Side-chain substitutions in a nanobody directed at a lasso peptide B2 protein

The target is a bacterial lasso peptide biosynthesis B2 protein, possibly one domain of it. The site combines a largely hydrophobic patch around its helices with an adjoining surface of strands, bordered by arginines. Nothing here has been tested in the laboratory: the structures and all changes in binding are computed predictions.

Target sequence: MSTLPGQPHSRLRRIRNFLGRPWADKWLFVQAYLLLGVTRLAINTMPFPRLARYFGSRMVETPEDAPVEHLRQARRVAWAIRRASPYTPWNSNCFPQALTAKILLRRRRIPSTLYLGSAIKKDEQILESHAWLRCGSLYVTGGNGRQHFAVLAAFGDDVSDSRTGM

Starting nanobody sequence: QVQLQESGGGLVQAGGSLRLSCAASGSDYEINVMTWYRQAPGKQREWVATMIIGRPIKYASSVEGRFTLSRDNAKNTVYLQMNSLKPEDTAVYYCNLNLFFRNYWGQGTQVTVSS

Predicted structure:
């Protein structure tokens, strides 16, 4: 009797923990949930050049160091996407997750880099594609297992020019 | 509107060579991921070789050592050099471009290897 998956106490604890979060986090969860649907629809229906406008500037990678406040907000975005994605009625895999994170961080003026990569699954001869998103040193979506993929492209946000050399 | 055009197929005697080409048009991005497949009459489509930029090229065991995949970035074209051809290599050869979760296919080119 010691270890049963899905015990009522763990579900009640997750529900209680979610209900106790600030209103802003609950709203962020709703935004992530809806954006996963919008981005999935965009991925399925838009021509690639138009879709890529949401990725960021091609061949730009954002710095690995980021302000503490940016990392705090990025963790909130990561939490919201992680909590929302299993419950959507549409496919919220790595690509809509990365795009949702990009949109939510861009609304907050927080720079991020979206990566696209590919690998061959060894014994099955199957090509796999992966998308992930990084803010500073934090992988907001898709960071687990990313090292198996060859990076084919990176799309970053232009960092503010207030620091540009003249 | 990515389009792929295979060429270079034909009839060749066993032991001969052919060079297949797969030219991509309508893409703003270089070819980073390209796969060749083949399908013999009455058989399922078979993987032949895959190129992913930055990784070693992978070949099916049935063609390794005989086939060589290469890329010409200036022409946005991928080649499959097929040497020491065998009658078992007779098939329609297809190229596949995977561009950021989207797959594009050519119409195929016939390769026939006679005894």
């Amino acid at each position: 009797m010691s270890t049963l998956p899905g015990q009522p106490h763990s579900r009640l604890r997750r529900i209680r923990n979610f209900l106790g979060r600030p209103w802003a986090d609950k709203w962020l969860f709703v935004q992530a949930y809806l954006l996963l649907g919008v981005t999935r629809l965009a991925i399925n229906t838009m021509p690639f050049p138009r879709l890529a406008r949401y990725f960021g500037s091609r061949m730009v990678e954002t710095p690995e160091d980021a302000p503490v406040e940016h990392l705090r907000q990025a963790r909130r975005v990561a939490w919201a996407i992680r909590r929302a994605s299993p419950y959507t009625p549409w496919n919220s895999n790595c690509f809509p997750q990365a795009l949702t994170a990009k949109i939510l961080l861009r609304r907050r003026r927080i720079p991020s880099t979206l990566y696209l990569g590919s690998a061959i699954k060894k014994d099955e001869q199957i090509l796999e594609s992966h998308a992930w998103l990084r803010c500073g040193s934090l992988y907001v979506t898709g960071g687990n297992g990313r090292q198996h993929f060859a990076v084919l492209a990176a799309f970053g946000d232009d960092v503010s020019d207030s620091r540009t050399g003249m | 509107q990515v389009q792929l055009q295979e060429s270079g197929g034909g009839l060749v005697q066993a032991g001969g060579s052919l060079r297949l080409s797969c030219a991509a048009s309508g893409s703003d991005y270089e070819i980073n991921v390209m796969t060749w497949y083949r399908q013999a009459p009455g058989k399922q489509r078979e993987w032949v070789a895959t190129m992913i930029i930055g990784r070693p090229i992978k070949y099916a065991s049935s063609v390794e050592g005989r086939f060589t995949l290469s890329r010409d970035n200036a022409k946005n074209t991928v080649y499959l050099q097929m040497n020491s051809l065998k009658p078992e290599d007779t098939a329609v050869y297809y190229c596949n471009l995977n561009l950021f979760f989207r797959n594009y296919w050519g119409q195929g080119t016939q390769v026939t290897v006679s005894s």

Residues are numbered sequentially along each chain, without an antibody numbering scheme. In the starting complex, the binder's CDR1 lies against target Phe48, Arg58, Leu152 and Phe155, and its CDR2 covers the strand around target Ile120. In CDR3, binder Phe100 meets target Phe48 and Leu116, while binder Phe101 fills a pocket formed by target Cys94, Phe95, Ser129, His130 and Ala131. Every mutant is made from the best design so far and compared with it, and all substitutions are in the binder.

The CDR3 mutant R102I ranks lower than the starting design. Arg102 donates hydrogen bonds to the backbone of target Ile43 and Met46, whereas isoleucine only rests against target Phe48. That small hydrophobic contact apparently does not repay the lost bonds.

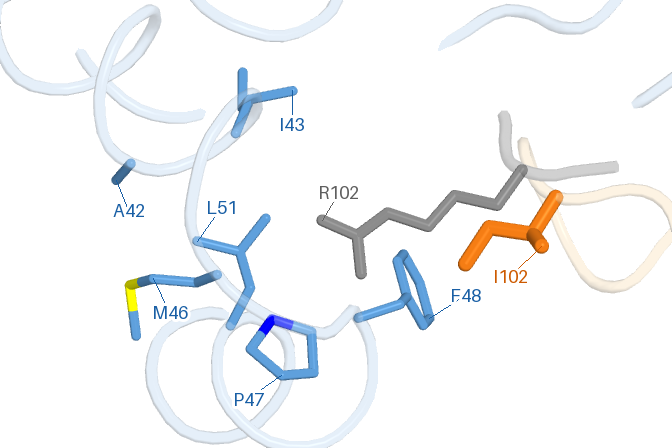
R102I beside target Ile43, Met46 and Phe48, with the old side chain gray, the new one orange and target residues blue. Each close-up shows one of several predicted models, with close polar atoms joined by dashes; only those that persist from model to model count as bonds in the text.

With Y29K + T50P + F101I, predicted binding is reduced, and the nanobody can no longer be placed reliably. The mutant removes the Tyr29 ring from beside target Phe48 and Arg58, puts proline into the strand facing target Ile120, and shrinks the residue in the Phe95 pocket. Any of these could be responsible.

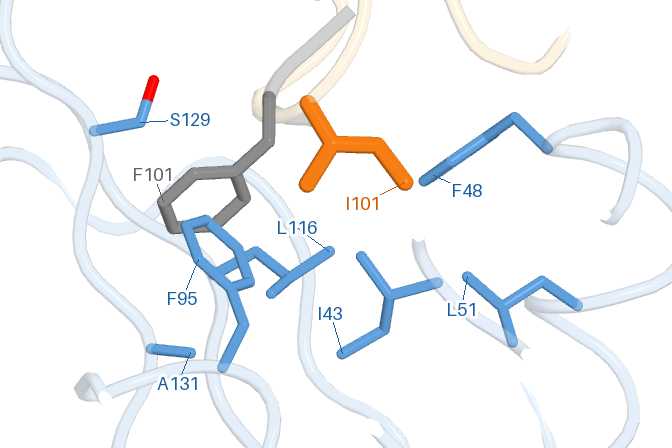
F101I with target Phe95, Leu116, Ser129 and Ala131.

R55F + F101N + R102S also scores below the starting design and yields no dependable complex. Both arginines bond to target backbone, Arg55 at His148 and Phe149, and neither replacement offers the same long polar reach. Losing them together with the pocket-filling ring plausibly removes too many anchors at once.

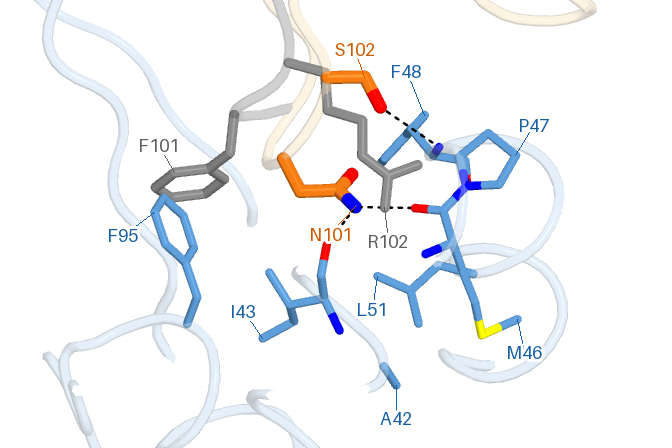
F101N + R102S near target Ile43, Met46, Phe48 and Phe95.

The mutant N32L + T50I ranks higher and becomes the best design so far. The partners stay the same: position 32 in CDR1 touches target Leu152, and position 50 in CDR2 touches target Ile120. Each polar side chain becomes an aliphatic one facing an aliphatic neighbor, which probably improves burial, although their contributions cannot be separated.

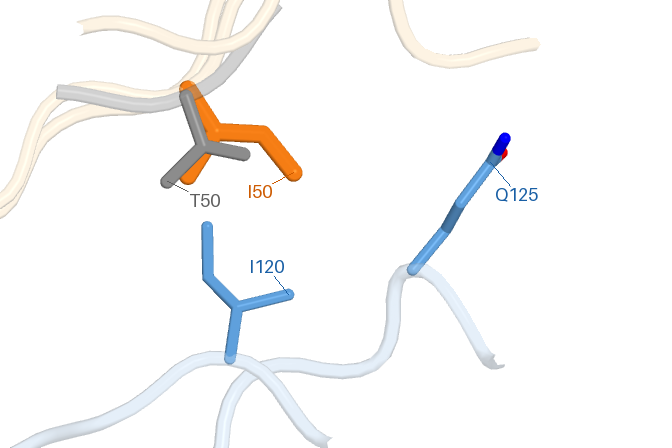
T50I next to target Ile120 and Gln125.

Predicted binding is improved by Y29F + F101D + R102F, and all three substitutions are carried forward. The nanobody settles into a different position. Asp101 lies outside the pocket, forming a salt bridge with target Arg40 and touching Ile43. Phe102 exchanges the arginine's backbone bonds for a hydrophobic bed of target Pro47, Phe48, Leu51 and Phe95. In CDR1, Phe29 loses regular contact, but Asp28 and Glu30 now pair with target Arg58. The gain belongs to the whole rearrangement, which also costs binder Leu32 and Ile52 some of their strand contacts.

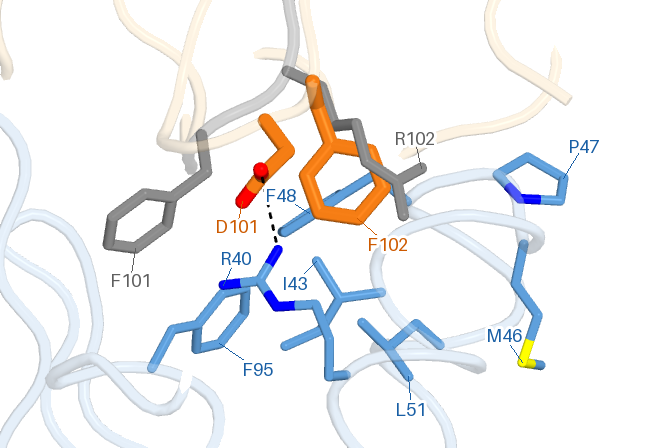
F101D + R102F among target Arg40, Ile43, Pro47, Phe48, Leu51 and Phe95.

R55G + Y104G leaves predicted binding essentially unchanged and is not kept. Glycine at 55 only grazes target Ala150, where the arginine rested, and glycine at 104 gives up the tyrosine's hydrogen bond to the backbone of target Phe48. Either these contacts contribute little, or new ones, such as binder Leu32 with target Leu152, compensate.

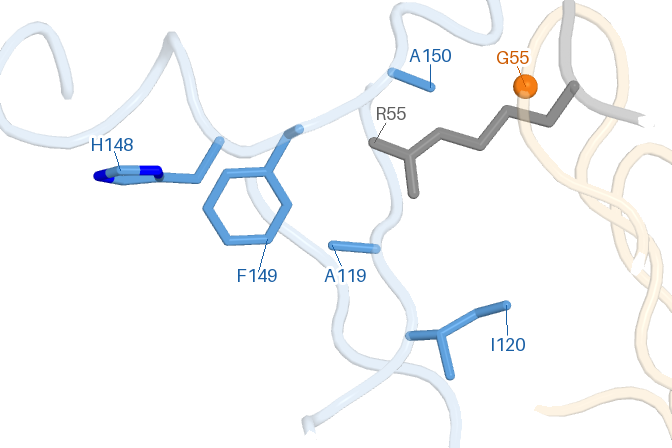
R55G beside target His148, Phe149 and Ala150.

D28E + L32N + L99I ranks far lower than the best design so far. Glu28 replaces a salt bridge to target Arg58 with a hydrogen bond from its own backbone, and the Glu30 salt bridge disappears too. Asn32 leaves target Phe48 and bonds to the backbone of Leu152. In CDR3, Leu99 spans target Phe48, Leu116 and Leu152, but Ile99 reaches only Phe48. Weaker charge pairing and thinner hydrophobic contact may both contribute.

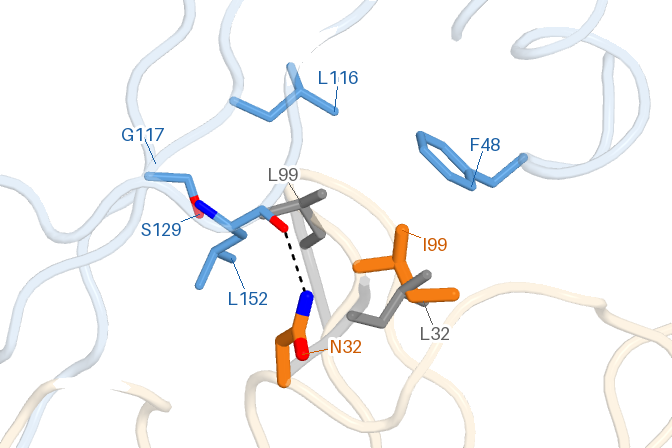
L32N + L99I with target Phe48, Leu116 and Leu152.

For S27G + I53V + F102R, predicted binding is greatly reduced. Gly27 loses the serine's contact with target Pro49, and Val53 loses an already marginal contact near target Ala150. Arg102 recovers its bonds to the backbone of target Ile43 and Met46 but abandons Pro47, Leu51 and Phe95. The aromatic ring probably suits this arrangement better, though the substitution is not isolated.

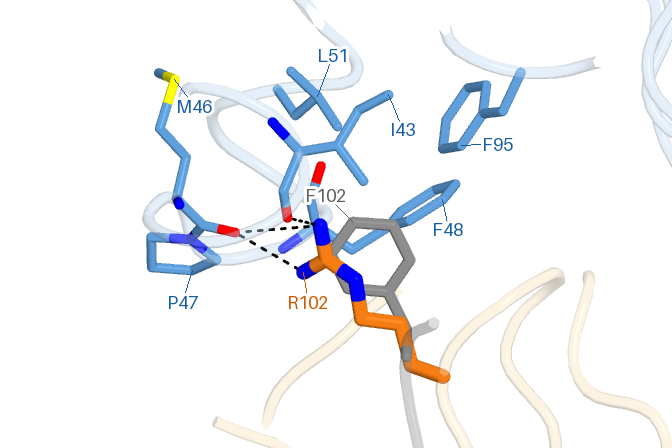
F102R with target Ile43, Met46, Pro47, Phe48, Leu51 and Phe95.

The CDR3 mutant L99S + D101Y scores far below the best design so far, and its position on the target is uncertain. Serine is too small and polar to replace Leu99 between target Phe48, Leu116 and Leu152, while tyrosine cannot form a salt bridge with target Arg40. The loop probably loses hydrophobic and electrostatic support together.

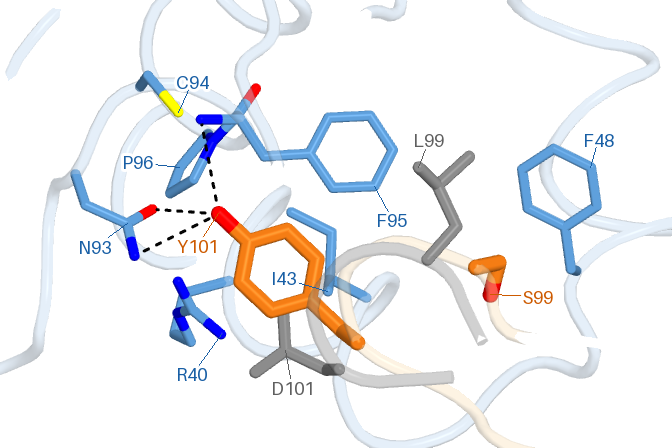
L99S + D101Y near target Arg40, Ile43, Phe48 and Phe95.

L99P + F102M likewise ranks far lower, with no trustworthy binding geometry. Proline at 99 restricts the backbone and removes its amide hydrogen, and methionine at 102 replaces the rigid ring beside target Phe48 and Phe95 with a flexible chain. Distortion of CDR3 is a reasonable, unproven explanation.

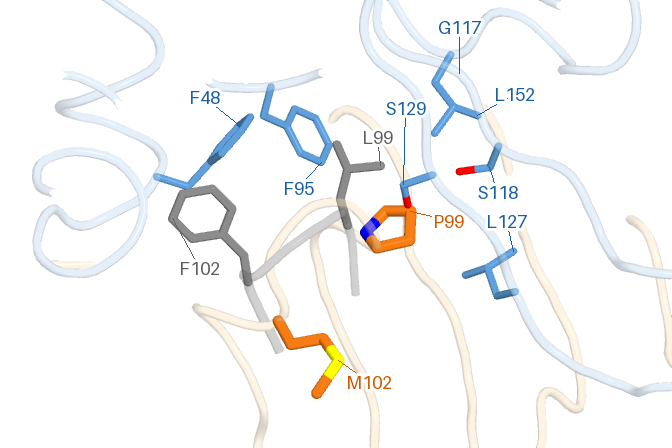
L99P + F102M with target Phe48, Phe95, Leu127 and Leu152.

The mutant L99I + Y104F ranks about level with the best design so far and is set aside. Ile99 retains only target Leu152, and Phe104, lacking the hydroxyl, loses the bond to the target Phe48 backbone. Binder Leu32, Ile50 and Ile52 gain strand contacts that may offset this. Isoleucine can therefore be tolerated at 99, which suggests that it does not alone account for the drop with D28E + L32N + L99I.

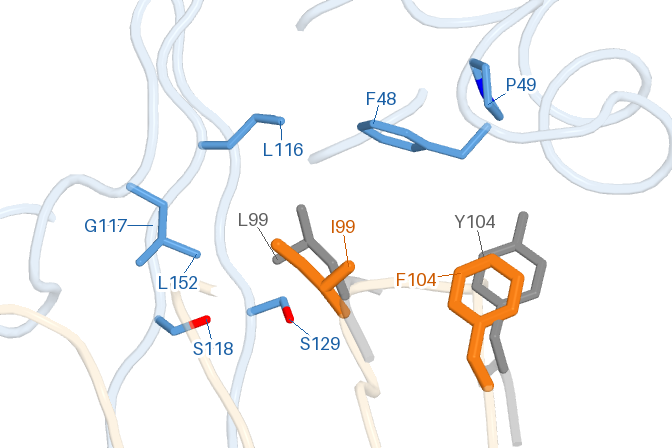
L99I + Y104F beside target Phe48, Pro49, Leu116 and Leu152.

Predicted binding is reduced with R55N + F102M + Y104K, and the nanobody moves on the target. Asn55 only brushes target Ala150, Lys104 does not replace the tyrosine's hydrogen bond, and Met102 fails to hold the patch around target Phe48. Since glycines at 55 and 104 are tolerated, loss of the Phe102 ring is the likeliest cause, although the added lysine could also matter.

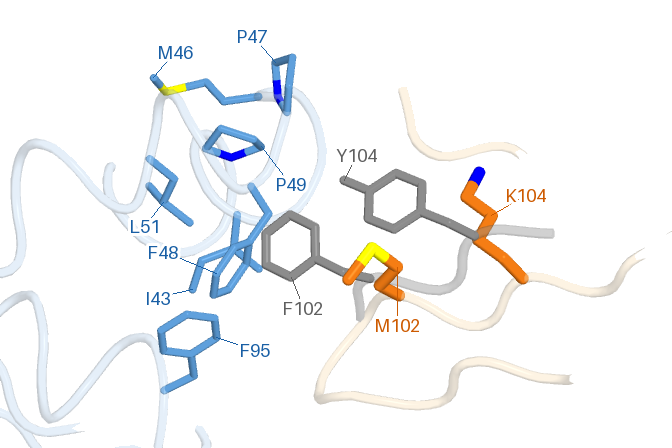
F102M + Y104K near target Pro47, Phe48, Pro49, Leu51 and Phe95.

The single CDR1 substitution I31N scores about the same as the best design so far and is not retained. Asparagine keeps the isoleucine's contacts with target Phe48 and Arg58, loses Ala153, and adds a hydrogen bond to Arg58, while the binder's Asp28 salt bridge lapses. This position seems to accept either polar or hydrophobic chemistry.

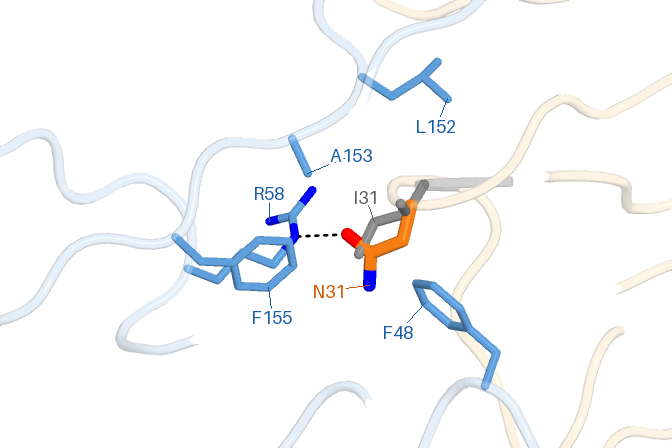
I31N among target Phe48, Arg58 and Ala153.

D101A ranks lower. Alanine cannot pair with target Arg40 and makes only glancing contact with Ile43 and Asn44, and binder Ile50 also loses target Ile120. With just one residue changed, the result supports a real contribution from the aspartate side chain, probably through its polar interaction and its contact with Ile43.

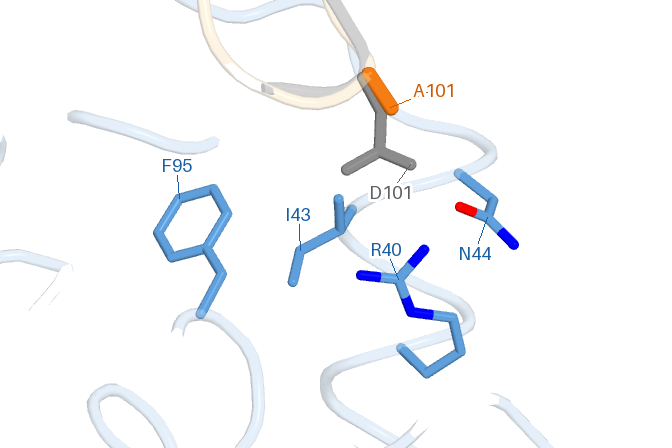
D101A beside target Arg40, Ile43 and Asn44.

With S27V + Y104L, predicted binding is sharply reduced. Val27 still touches target Pro49, while Leu104 loses the tyrosine's backbone bond, and binder Phe102 slips away from target Pro47 and Phe95. Other mutants lose that bond without penalty, so suspicion falls on the branched valine or the disturbed Phe102. The contacts do not fully explain so large a drop.

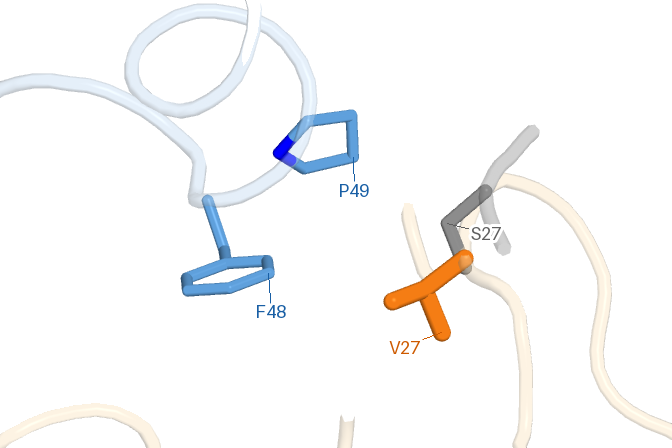
S27V next to target Phe48 and Pro49.

D101N leaves predicted binding about unchanged, so aspartate stays. The salt bridge with target Arg40 is lost, but the amide forms a hydrogen bond to the backbone of target Ile43. Taken with D101A, this suggests that position 101 needs a short side chain capable of a polar interaction, and that charge is optional.

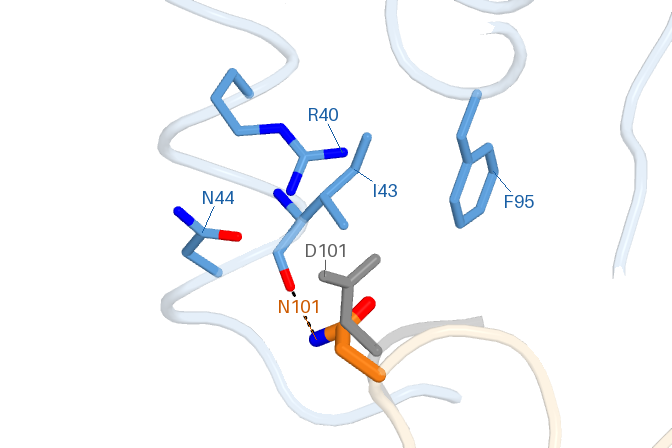
D101N with target Arg40, Ile43 and Asn44.

The reversion D101F scores below the best design so far. The ring returns to the pocket between target Cys94, Phe95, Ser129, His130 and Ala131, and the nanobody shifts. The salt bridge to target Arg40 is lost, as are the contacts of binder Asp28 and Ile31 with target Arg58. Alongside Phe102, filling the pocket from position 101 apparently costs more than it returns.

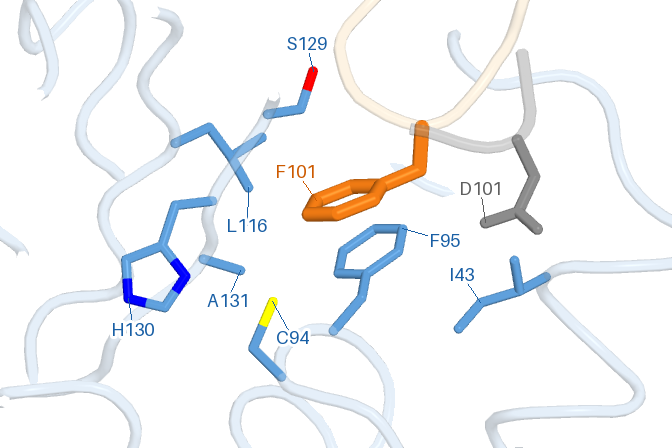
D101F among target Cys94, Phe95, Ser129, His130 and Ala131.

The CDR1 mutant E30P ranks higher and is kept. Proline lies against target Arg58 in place of the glutamate's salt bridge, and binder Asp28 and Ile31 also let go of that arginine. In exchange, binder Phe29 engages target Phe48, Arg58 and Phe155. Proline may hold the loop in a shape that presents this ring, which would explain an improvement despite the lost charge pairs.

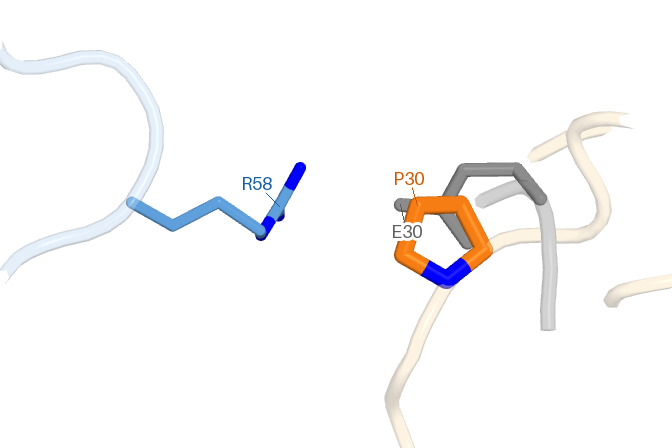
E30P beside target Arg58.

This mutant is the best design overall. It carries Y29F + E30P + N32L + T50I + F101D + R102F, ranks far higher than the starting nanobody, and has a confidently predicted interface.

Final nanobody sequence: QVQLQESGGGLVQAGGSLRLSCAASGSDFPILVMTWYRQAPGKQREWVAIMIIGRPIKYASSVEGRFTLSRDNAKNTVYLQMNSLKPEDTAVYYCNLNLFDFNYWGQGTQVTVSS

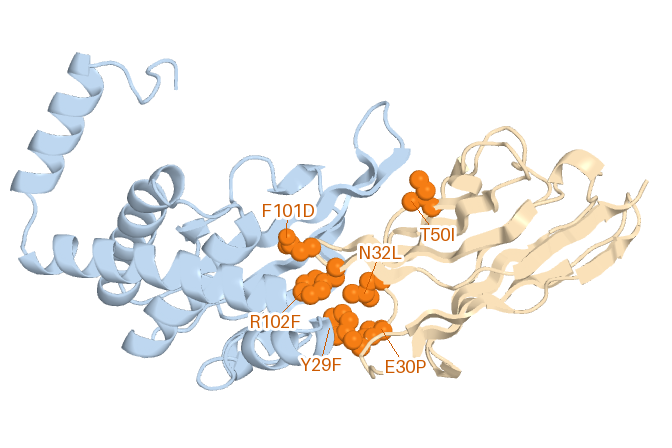
The whole final complex, with the target pale blue, the binder pale orange and side chains that differ from the start as orange spheres.

The predictions favor a binder that covers both the hydrophobic patch around target Phe48 and the neighboring strands. CDR3 carries much of this interface. Leu99 bridges target Phe48 and Leu152, Phe100 now occupies the pocket by target Phe95, Ser129 and Ala131, and Phe102 lies over target Ile43, Pro47, Phe48 and Leu51. Between the two rings, position 101 does best with aspartate or asparagine, directed toward target Arg40 or the Ile43 backbone. In CDR1, the favored arrangement is an aromatic residue at 29 followed by proline, which outranks the version with salt bridges to target Arg58. Aliphatic residues at 32 and 50, introduced together, suit target Leu152 and Ile120, while positions 31, 55 and 104 show some latitude.

In this arrangement, the predictions disfavor alanine or an aromatic ring at 101. They also argue against replacing Phe102, putting serine or proline at 99, or altering Ser27 beside target Pro49, although these three cautions rest on mutants with several substitutions and are less certain.